User: How does this 67-residue minibinder sit on its target, a FlgD/Vpr Ig-like domain-containing protein from a Poribacteria bacterium?

Target: MWDYRSVDEPSSVESRGKKLVTLGQIKRTQLFQNYPNPFNPETWIPYRLADASDVQITIYDARGTVVRQLDLGHQRAGAYQTRGRAAHWDGTNETGEKVSSGVYFYQLQADNVSLLRKMVILQ

Starting design: SSSFEEALKKAMDRFLERYRRRRKNGEVVLSVKEIPEAMKLARKSKDPKLASEFMDALVEFQEEAEQ

Backbone model:
Amino acid sequence: MWDYRSVDEPSSVESRGKKLVTLGQIKRTQLFQNYPNPFNPETWIPYRLADASDVQITIYDARGTVVRQLDLGHQRAGAYQTRGRAAHWDGTNETGEKVSSGVYFYQLQADNVSLLRKMVILQ
Amino acid sequence: SSSFEEALKKAMDRFLERYRRRRKNGEVVLSVKEIPEAMKLARKSKDPKLASEFMDALVEFQEEAEQ
């Protein structure tokens, strides 16, 4: 039964190729649900980039007012989903003050791609 | 509600209808500048429930377009 890739992890490369294939299978930029959600006091915002992009995350309150902007700089195409790679928000505004508990929205902007999701902070 | 809030809801509905049409046609749903425009509409509302429902609709519409 040889339906799996012919090589194990050292032969590439197929384990590496599997991770590279996963990254190479990123056909569109995506924004995922933050974790934890709800959160207190901090959360991680996972995303994938189809192309190398200048990335920014803007956080809005429920009334559409900007609370925080996270400038993540230029990033290669790939998955940014683990805690060491995902965006991070500590639940504070631009002056470092804790925001009110409630519903917030986060916008990923990666060059010309813009995506929006909702999150809930309990603090 | 006031006539201002009625006009605001109509503007929100028109905004959403534009994006529903794009979704039906398989087009890119929201542009970089359209999200700030939507936030401006939400900020005009004195009713947080109306603003929140509008924001939820935008998120749902975008998620459906990604299917």

Reply: Its second and third helices lie against the target's strands and a neighboring loop. On helix 2, binder Ile35 and Met39 meet target Tyr60, while binder Arg43 and nearby Ser45 hydrogen-bond to the loop around target Arg63. Helix 3 covers target Phe105 and Leu116 and forms salt bridges with target Arg117 and Lys118.

All structures and binding outcomes here are computed, and none has been measured. Each candidate is made from, and compared with, the best design so far, called the reference. Residues are the binder's unless marked as the target's.

User: Ile35 rests on target Tyr60, Gln107 and Ser114, and Met39 on target Tyr60, Gly64 and Leu116. How should Ile35→Phe with Met39→Ser rank?

Reply: Below the reference in predicted binding. No reliable pose emerges. Serine may be too small and polar to replace methionine's packing, but either mutation could be responsible.

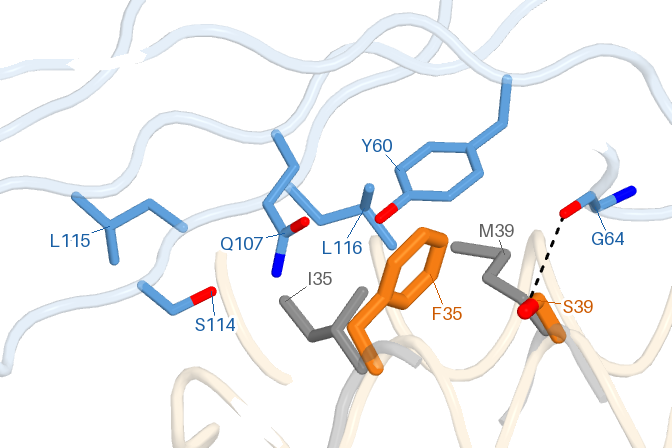
Ile35→Phe and Met39→Ser near target Tyr60, Gln107 and Leu116, with old side chains gray, new ones orange and target residues blue. Each close-up shows one of several predicted models, with close polar atoms joined by dashes; a bond that most other predictions lack is treated as absent in the text.

User: Ser45's backbone hydrogen-bonds to target Arg63, and Leu58 grazes target Leu116. Is Ser45→Trp with Leu58→Thr expected to bind less well than the reference?

Reply: Yes, weaker binding is predicted. The new contacts are uncertain. Tryptophan might crowd the loop, and threonine suits a helix less well than leucine.

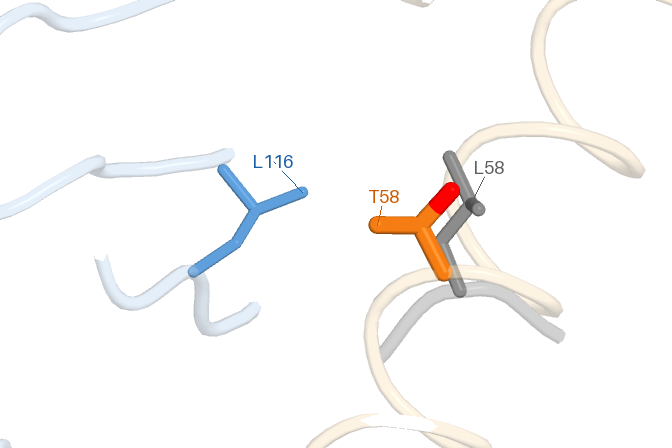
Leu58→Thr beside target Leu116.

User: Arg43 hydrogen-bonds to the backbone of target Arg63 and Gly64 and touches target Thr65, while Met55 lies on target Phe105. Does Arg43→Met with Met55→Arg make a better binder?

Reply: No, it is predicted to be far poorer. Its placement is unclear, but it removes a hydrogen-bonding side chain and could bury a charge in a hydrophobic contact.

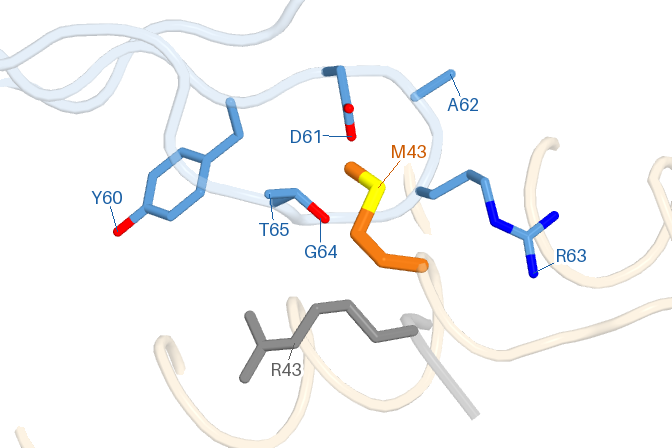
Arg43→Met near target Arg63, Gly64 and Thr65, overlaid on the earlier design's pose.

User: Glu66 only brushes target Arg28 and Leu115. How would Glu66→Met, together with Arg43→Glu at the target's Arg63 loop, change the interaction?

Reply: The pair is expected to weaken it. There is no dependable pose, though glutamate's side chain cannot donate hydrogen bonds as arginine's can, which may contribute.

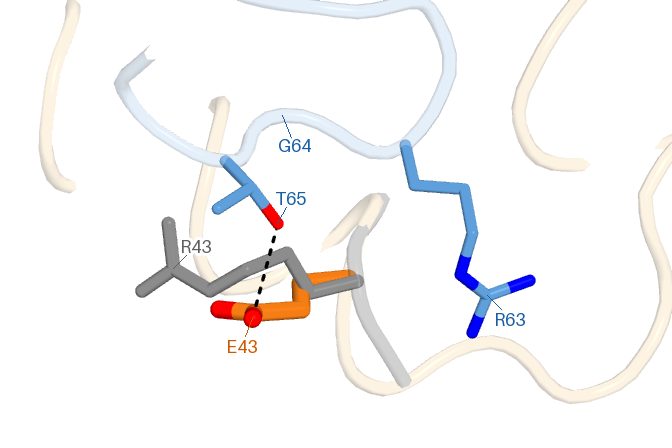
Arg43→Glu beside target Arg63, Gly64 and Thr65.

User: With Met55 on target Phe105 and Leu58 at the edge of target Leu116, would Met55→Gln plus Leu58→Met be a stronger or weaker candidate?

Reply: Much weaker, the predictions suggest. The contacts are unresolved. Glutamine is about methionine's size, so its polarity may be the trouble, although the second mutation clouds that reading.

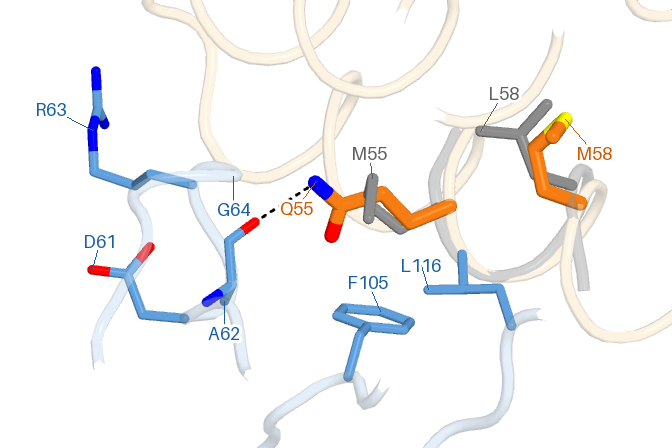
Met55→Gln and Leu58→Met near target Phe105 and Leu116.

User: Imagine only Arg43→His, where arginine lies along target Arg63, Gly64 and Thr65. How would modelled affinity compare?

Reply: Predicted affinity is lower, and the pose is uncertain. This single mutation points to arginine itself, whose reach probably helps it hydrogen-bond to the target's backbone.

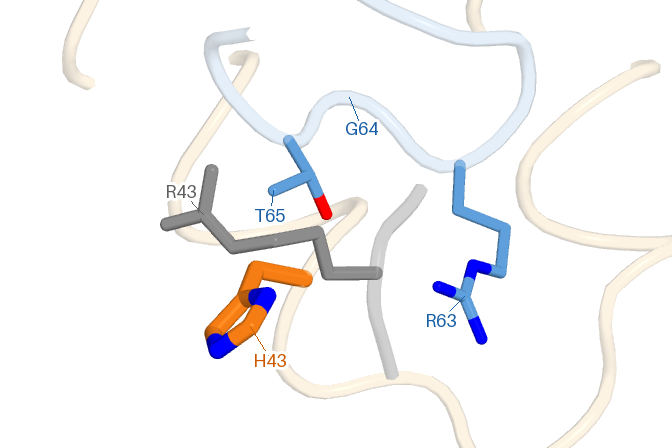
Arg43→His beside target Arg63, Gly64 and Thr65.

User: Met39 fits against target Tyr60, Gly64 and Leu116. Where should Met39→Trp rank?

Reply: Below the reference in modelled binding, with no trustworthy placement. A large, rigid ring may not fit where flexible methionine does.

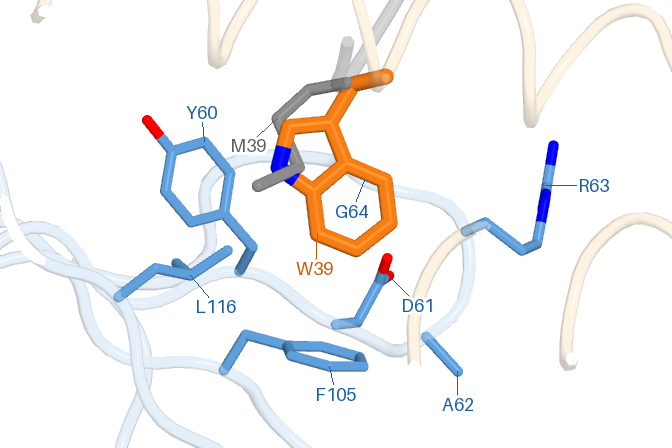
Met39→Trp near target Tyr60, Gly64 and Leu116.

User: Asp56 forms a salt bridge with target Lys118. Would one expect Asp56→Pro to bind less well?

Reply: Yes, far weaker binding is expected. No clear pose results. Besides removing the charge, proline lacks the backbone hydrogen a helix needs and probably distorts helix 3.

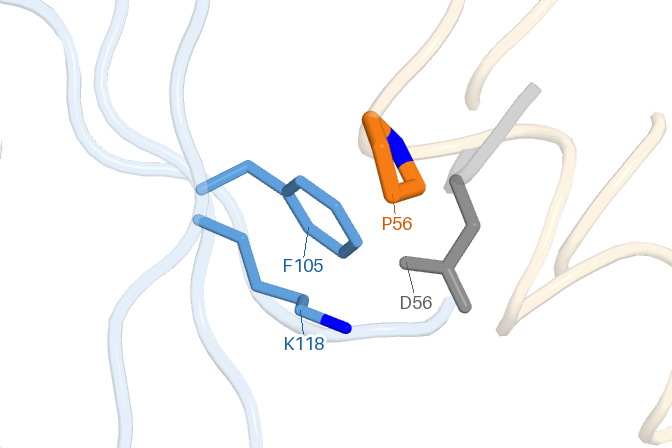
Asp56→Pro near target Phe105 and Lys118, overlaid on the earlier design's pose.

User: Leu30 just reaches target Ser114, and Ser52 skims target Ala62. Is the Leu30→Met, Ser52→Leu version a better binder?

Reply: Yes, it is predicted to be better and becomes the reference. Met30 lightly touches target Ser114 and Leu116, while Leu52 settles against target Phe105. Covering that aromatic ring plausibly helps, though the two effects are not separated.

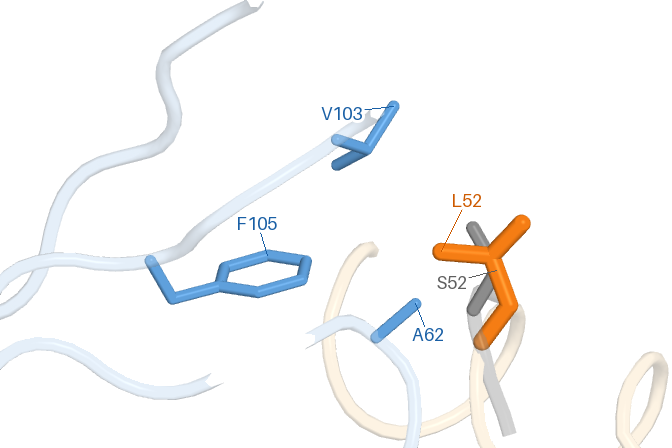
Ser52→Leu near target Ala62, Val103 and Phe105.

User: In this reference, Ile35 contacts target Tyr60, Gln107, Ser114 and Leu116. How would Ile35→Phe alone change the interaction?

Reply: Predicted binding stays about the same, so the reference stands. Phe35 keeps those contacts except target Ser114, and Met39 loses target Leu116. The larger ring may simply trade one kind of packing for another.

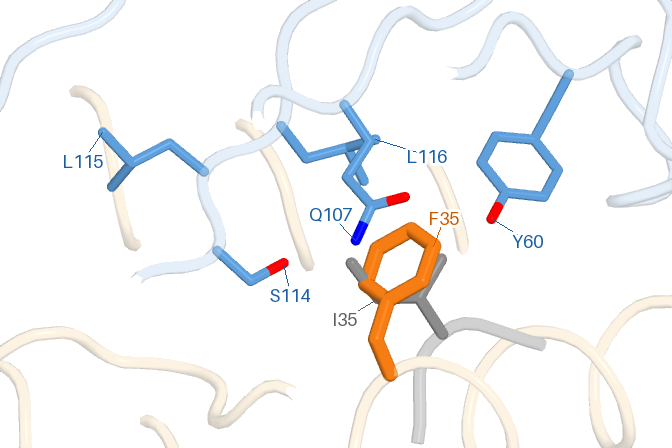
Ile35→Phe near target Tyr60, Gln107 and Leu116.

User: Ala42 grazes target Arg63, and Met55 lies against target Gly64 and Phe105. Would Ala42→Leu with Met55→Gln be stronger or weaker?

Reply: Far weaker by prediction, with no settled pose. Both candidates carrying Gln55 fare badly, suggesting that the site prefers a nonpolar side chain, but Leu42 could also crowd the target's loop.

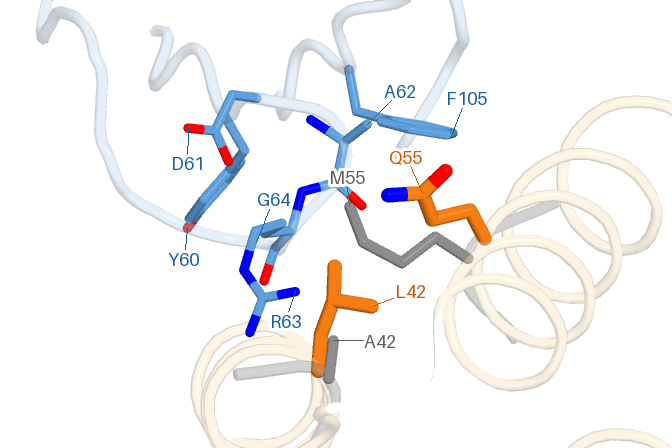
Ala42→Leu and Met55→Gln near target Arg63, Gly64 and Phe105, overlaid on the earlier design's pose.

User: Suppose the only difference is Ser45→Leu, where the backbone bonds to target Arg63. How would predicted affinity compare?

Reply: Computed affinity is lower. The hydrogen bond survives, so the contacts do not explain the drop.

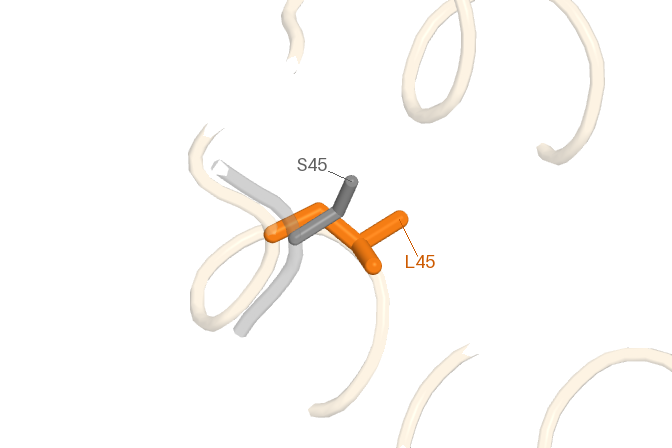
Ser45→Leu, with no target residue near enough to draw.

User: Arg43 still holds the target loop from Arg63 to Thr65, and Leu52 covers target Phe105. How should Arg43→Gln with Leu52→Trp rank?

Reply: Below the reference, as modelled. Gln43 keeps both hydrogen bonds but loses target Thr65, and Trp52 meets target Val103 and Phe105. Glutamine's shorter reach or tryptophan's bulk could outweigh the added contact.

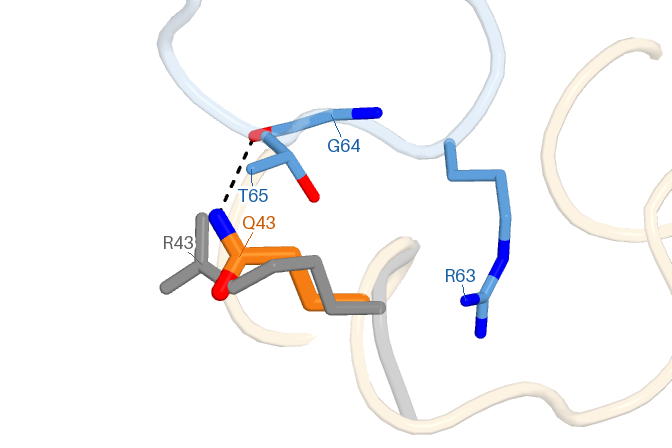
Arg43→Gln beside target Arg63, Gly64 and Thr65.

User: Leu52 sits on target Phe105, and Glu63 forms a salt bridge with target Arg117. Would one anticipate a loss from Leu52→Ala with Glu63→Trp?

Reply: Yes, weaker binding is predicted. Ala52 merely brushes target Ala62, Trp63 leans on target Arg117 without pairing charges, and Ile35 loses target Leu116. Both the uncovered ring and the missing salt bridge are plausible costs.

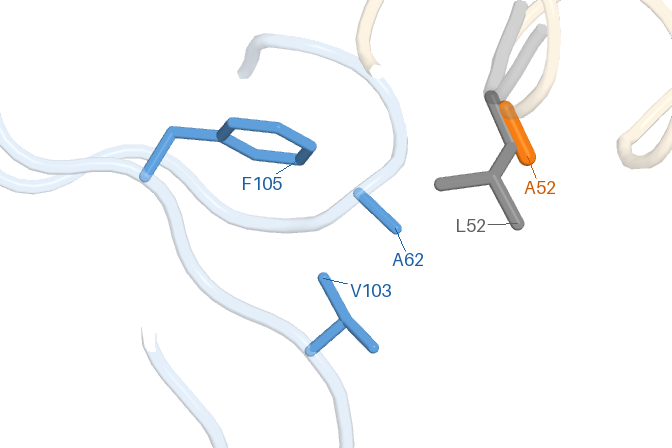
Leu52→Ala near target Ala62, Val103 and Phe105.

User: Val29, in a loop, has no consistent target contact, while Asp56 pairs with target Lys118. Does Val29→Ser with Asp56→Thr give a better binder?

Reply: Yes, by prediction, and both mutations enter the reference. Ser29 rests on target Leu115, while Thr56 only skims target Phe105 and Lys118. Met55 gains target Ala62 and Arg63, and Val32 loses target Gln109. The salt bridge appears dispensable here, and closer seating of the loop may contribute to the gain.

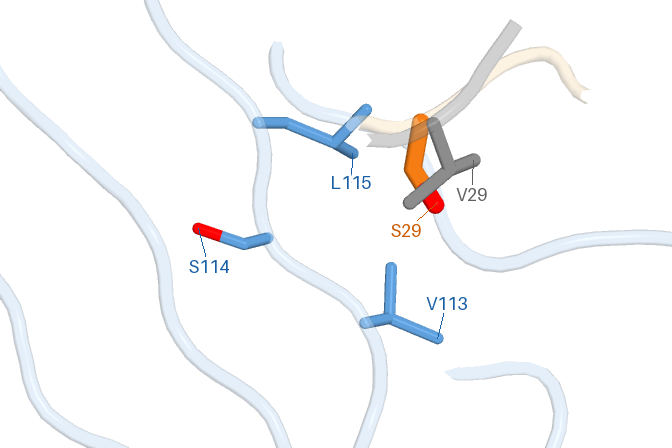
Val29→Ser beside target Val113, Ser114 and Leu115.

User: Ile35 now touches target Tyr60, Gln107, Ser114, Leu115 and Leu116. What would Ile35→Phe do to the interaction in this setting?

Reply: It is predicted to strengthen it, and this candidate becomes the reference. Phe35 lies against target Tyr60, Gln107 and Leu116. Ser29 gains target Val113 and a hydrogen bond to the backbone of target Ser114, and Leu52 gains target Ala62. Meanwhile, Met39 loses target Gly64 and Leu116, and Arg43 loses target Thr65.

The ring has the same partners as when it made little difference, so the benefit probably comes from how the rest of this binder settles, particularly around Ser29.

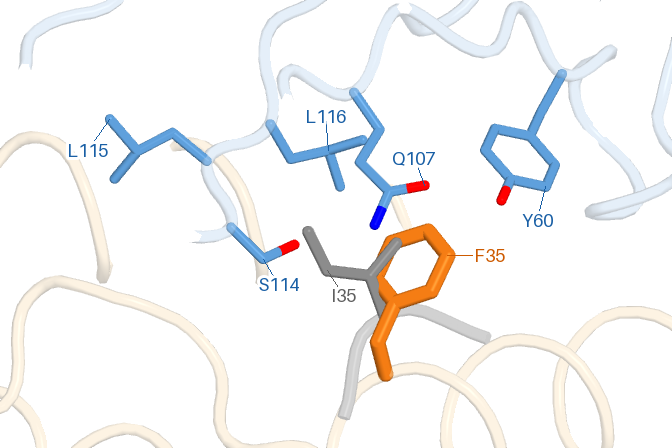
Ile35→Phe near target Tyr60, Gln107, Ser114 and Leu116.

User: Ala51 lightly touches target Ala62 and Arg63, and Val59 nestles against target Phe105, Leu116 and Arg117. Is Ala51→Ile with Val59→Ala a stronger or weaker candidate?

Reply: Much weaker, as computed. Ile51 presses on target Arg63, and Ala59 keeps valine's partners. Val28 and Val32 gain target Arg28 and Gln109 respectively, but Ser29 loses target Val113 and its bond to target Ser114, and Met30 loses target Leu116. Adding bulk at one point and removing it at another may tilt the binder.

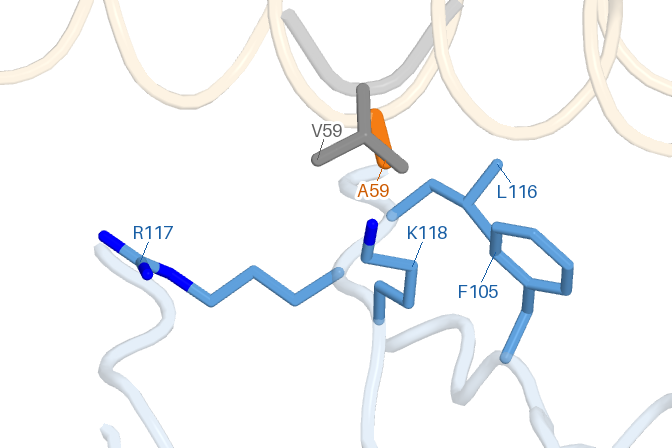
Val59→Ala near target Phe105, Leu116 and Arg117.

User: Imagine Ala51→Ile, again beside target Ala62 and Arg63, with Phe61→Leu, where phenylalanine makes no lasting target contact. How would computed affinity compare?

Reply: Expected affinity is far lower. Ile51 again meets target Arg63, and Leu61 stays off the interface. Met39 regains target Gly64, but Ser45 loses its bond to target Arg63. Crowding by Ile51 would fit both candidates carrying it, though Leu61 might also loosen the binder's fold.

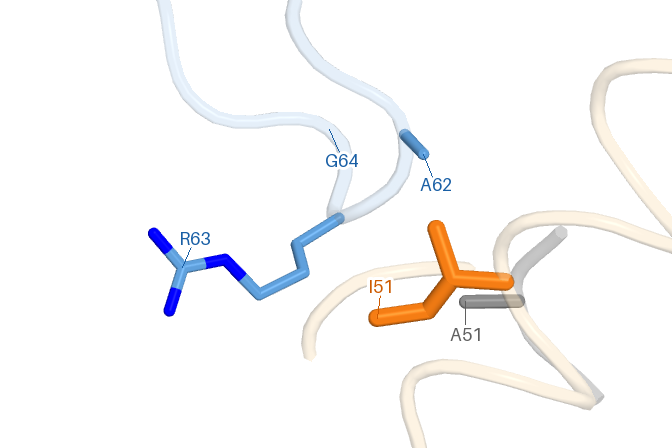
Ala51→Ile near target Ala62, Arg63 and Gly64, with the old binder overlaid on the new pose.

User: Val28 makes only glancing contact with target Leu115. How should Val28→Leu rank?

Reply: Far below the reference in predicted binding. Leu28 brushes target Arg28 instead. Ser29 loses target Val113, and Met30 loses both target Leu116 and its backbone hydrogen bond with target Ser114. Pro48 gains target Arg63 and Met55 gains target Gly64, apparently too little to compensate. This modest change seems to pull the loop away from the target's strand.

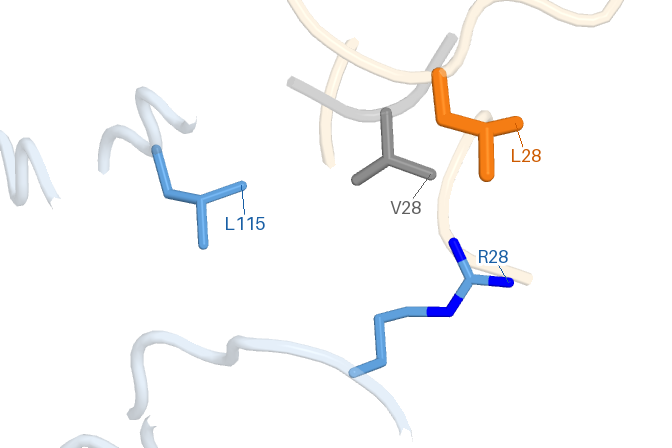
Val28→Leu near target Arg28 and Leu115.

User: Which design is best overall?

Reply: The one carrying Val29→Ser, Leu30→Met, Ile35→Phe, Ser52→Leu and Asp56→Thr. It is predicted to bind far better than the start, with a confidently modelled interface.

Final design: SSSFEEALKKAMDRFLERYRRRRKNGEVSMSVKEFPEAMKLARKSKDPKLALEFMTALVEFQEEAEQ

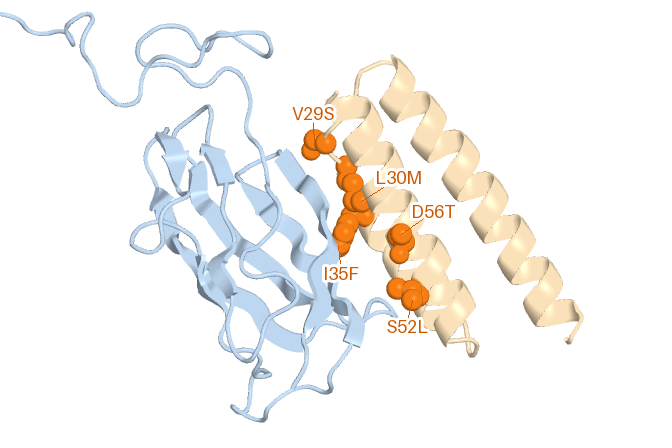
The final complex, with the target pale blue, the binder pale orange and the side chains that differ from the start as orange spheres.

User: What does this target want from a binder?

Reply: The predictions favor hydrophobic cover over target Tyr60, Phe105 and Leu116. Phe35 and Met39 meet the tyrosine, while Leu52, Met55 and Val59 surround the phenylalanine. Met30, Phe35, Leu58 and Val59 share the leucine.

Around that patch they favor polar anchors. Ser29 and the backbone of Met30 hydrogen-bond to the backbone of target Ser114, and Gln62 to that of target Leu116. A long donor, Arg43, and a small residue, Ser45, hold the loop at target Arg63. Acidic Glu63 and Glu66 pair with target Arg117, whereas position 56 need not be charged.

They favor keeping Val28 and Arg43 and avoiding proline in helix 3, tryptophan at 39 and bulk at 45. Less certainly, since these mutations come only in pairs, they disfavor polar residues at 55, a larger side chain at 51 and alanine at 52 or 59.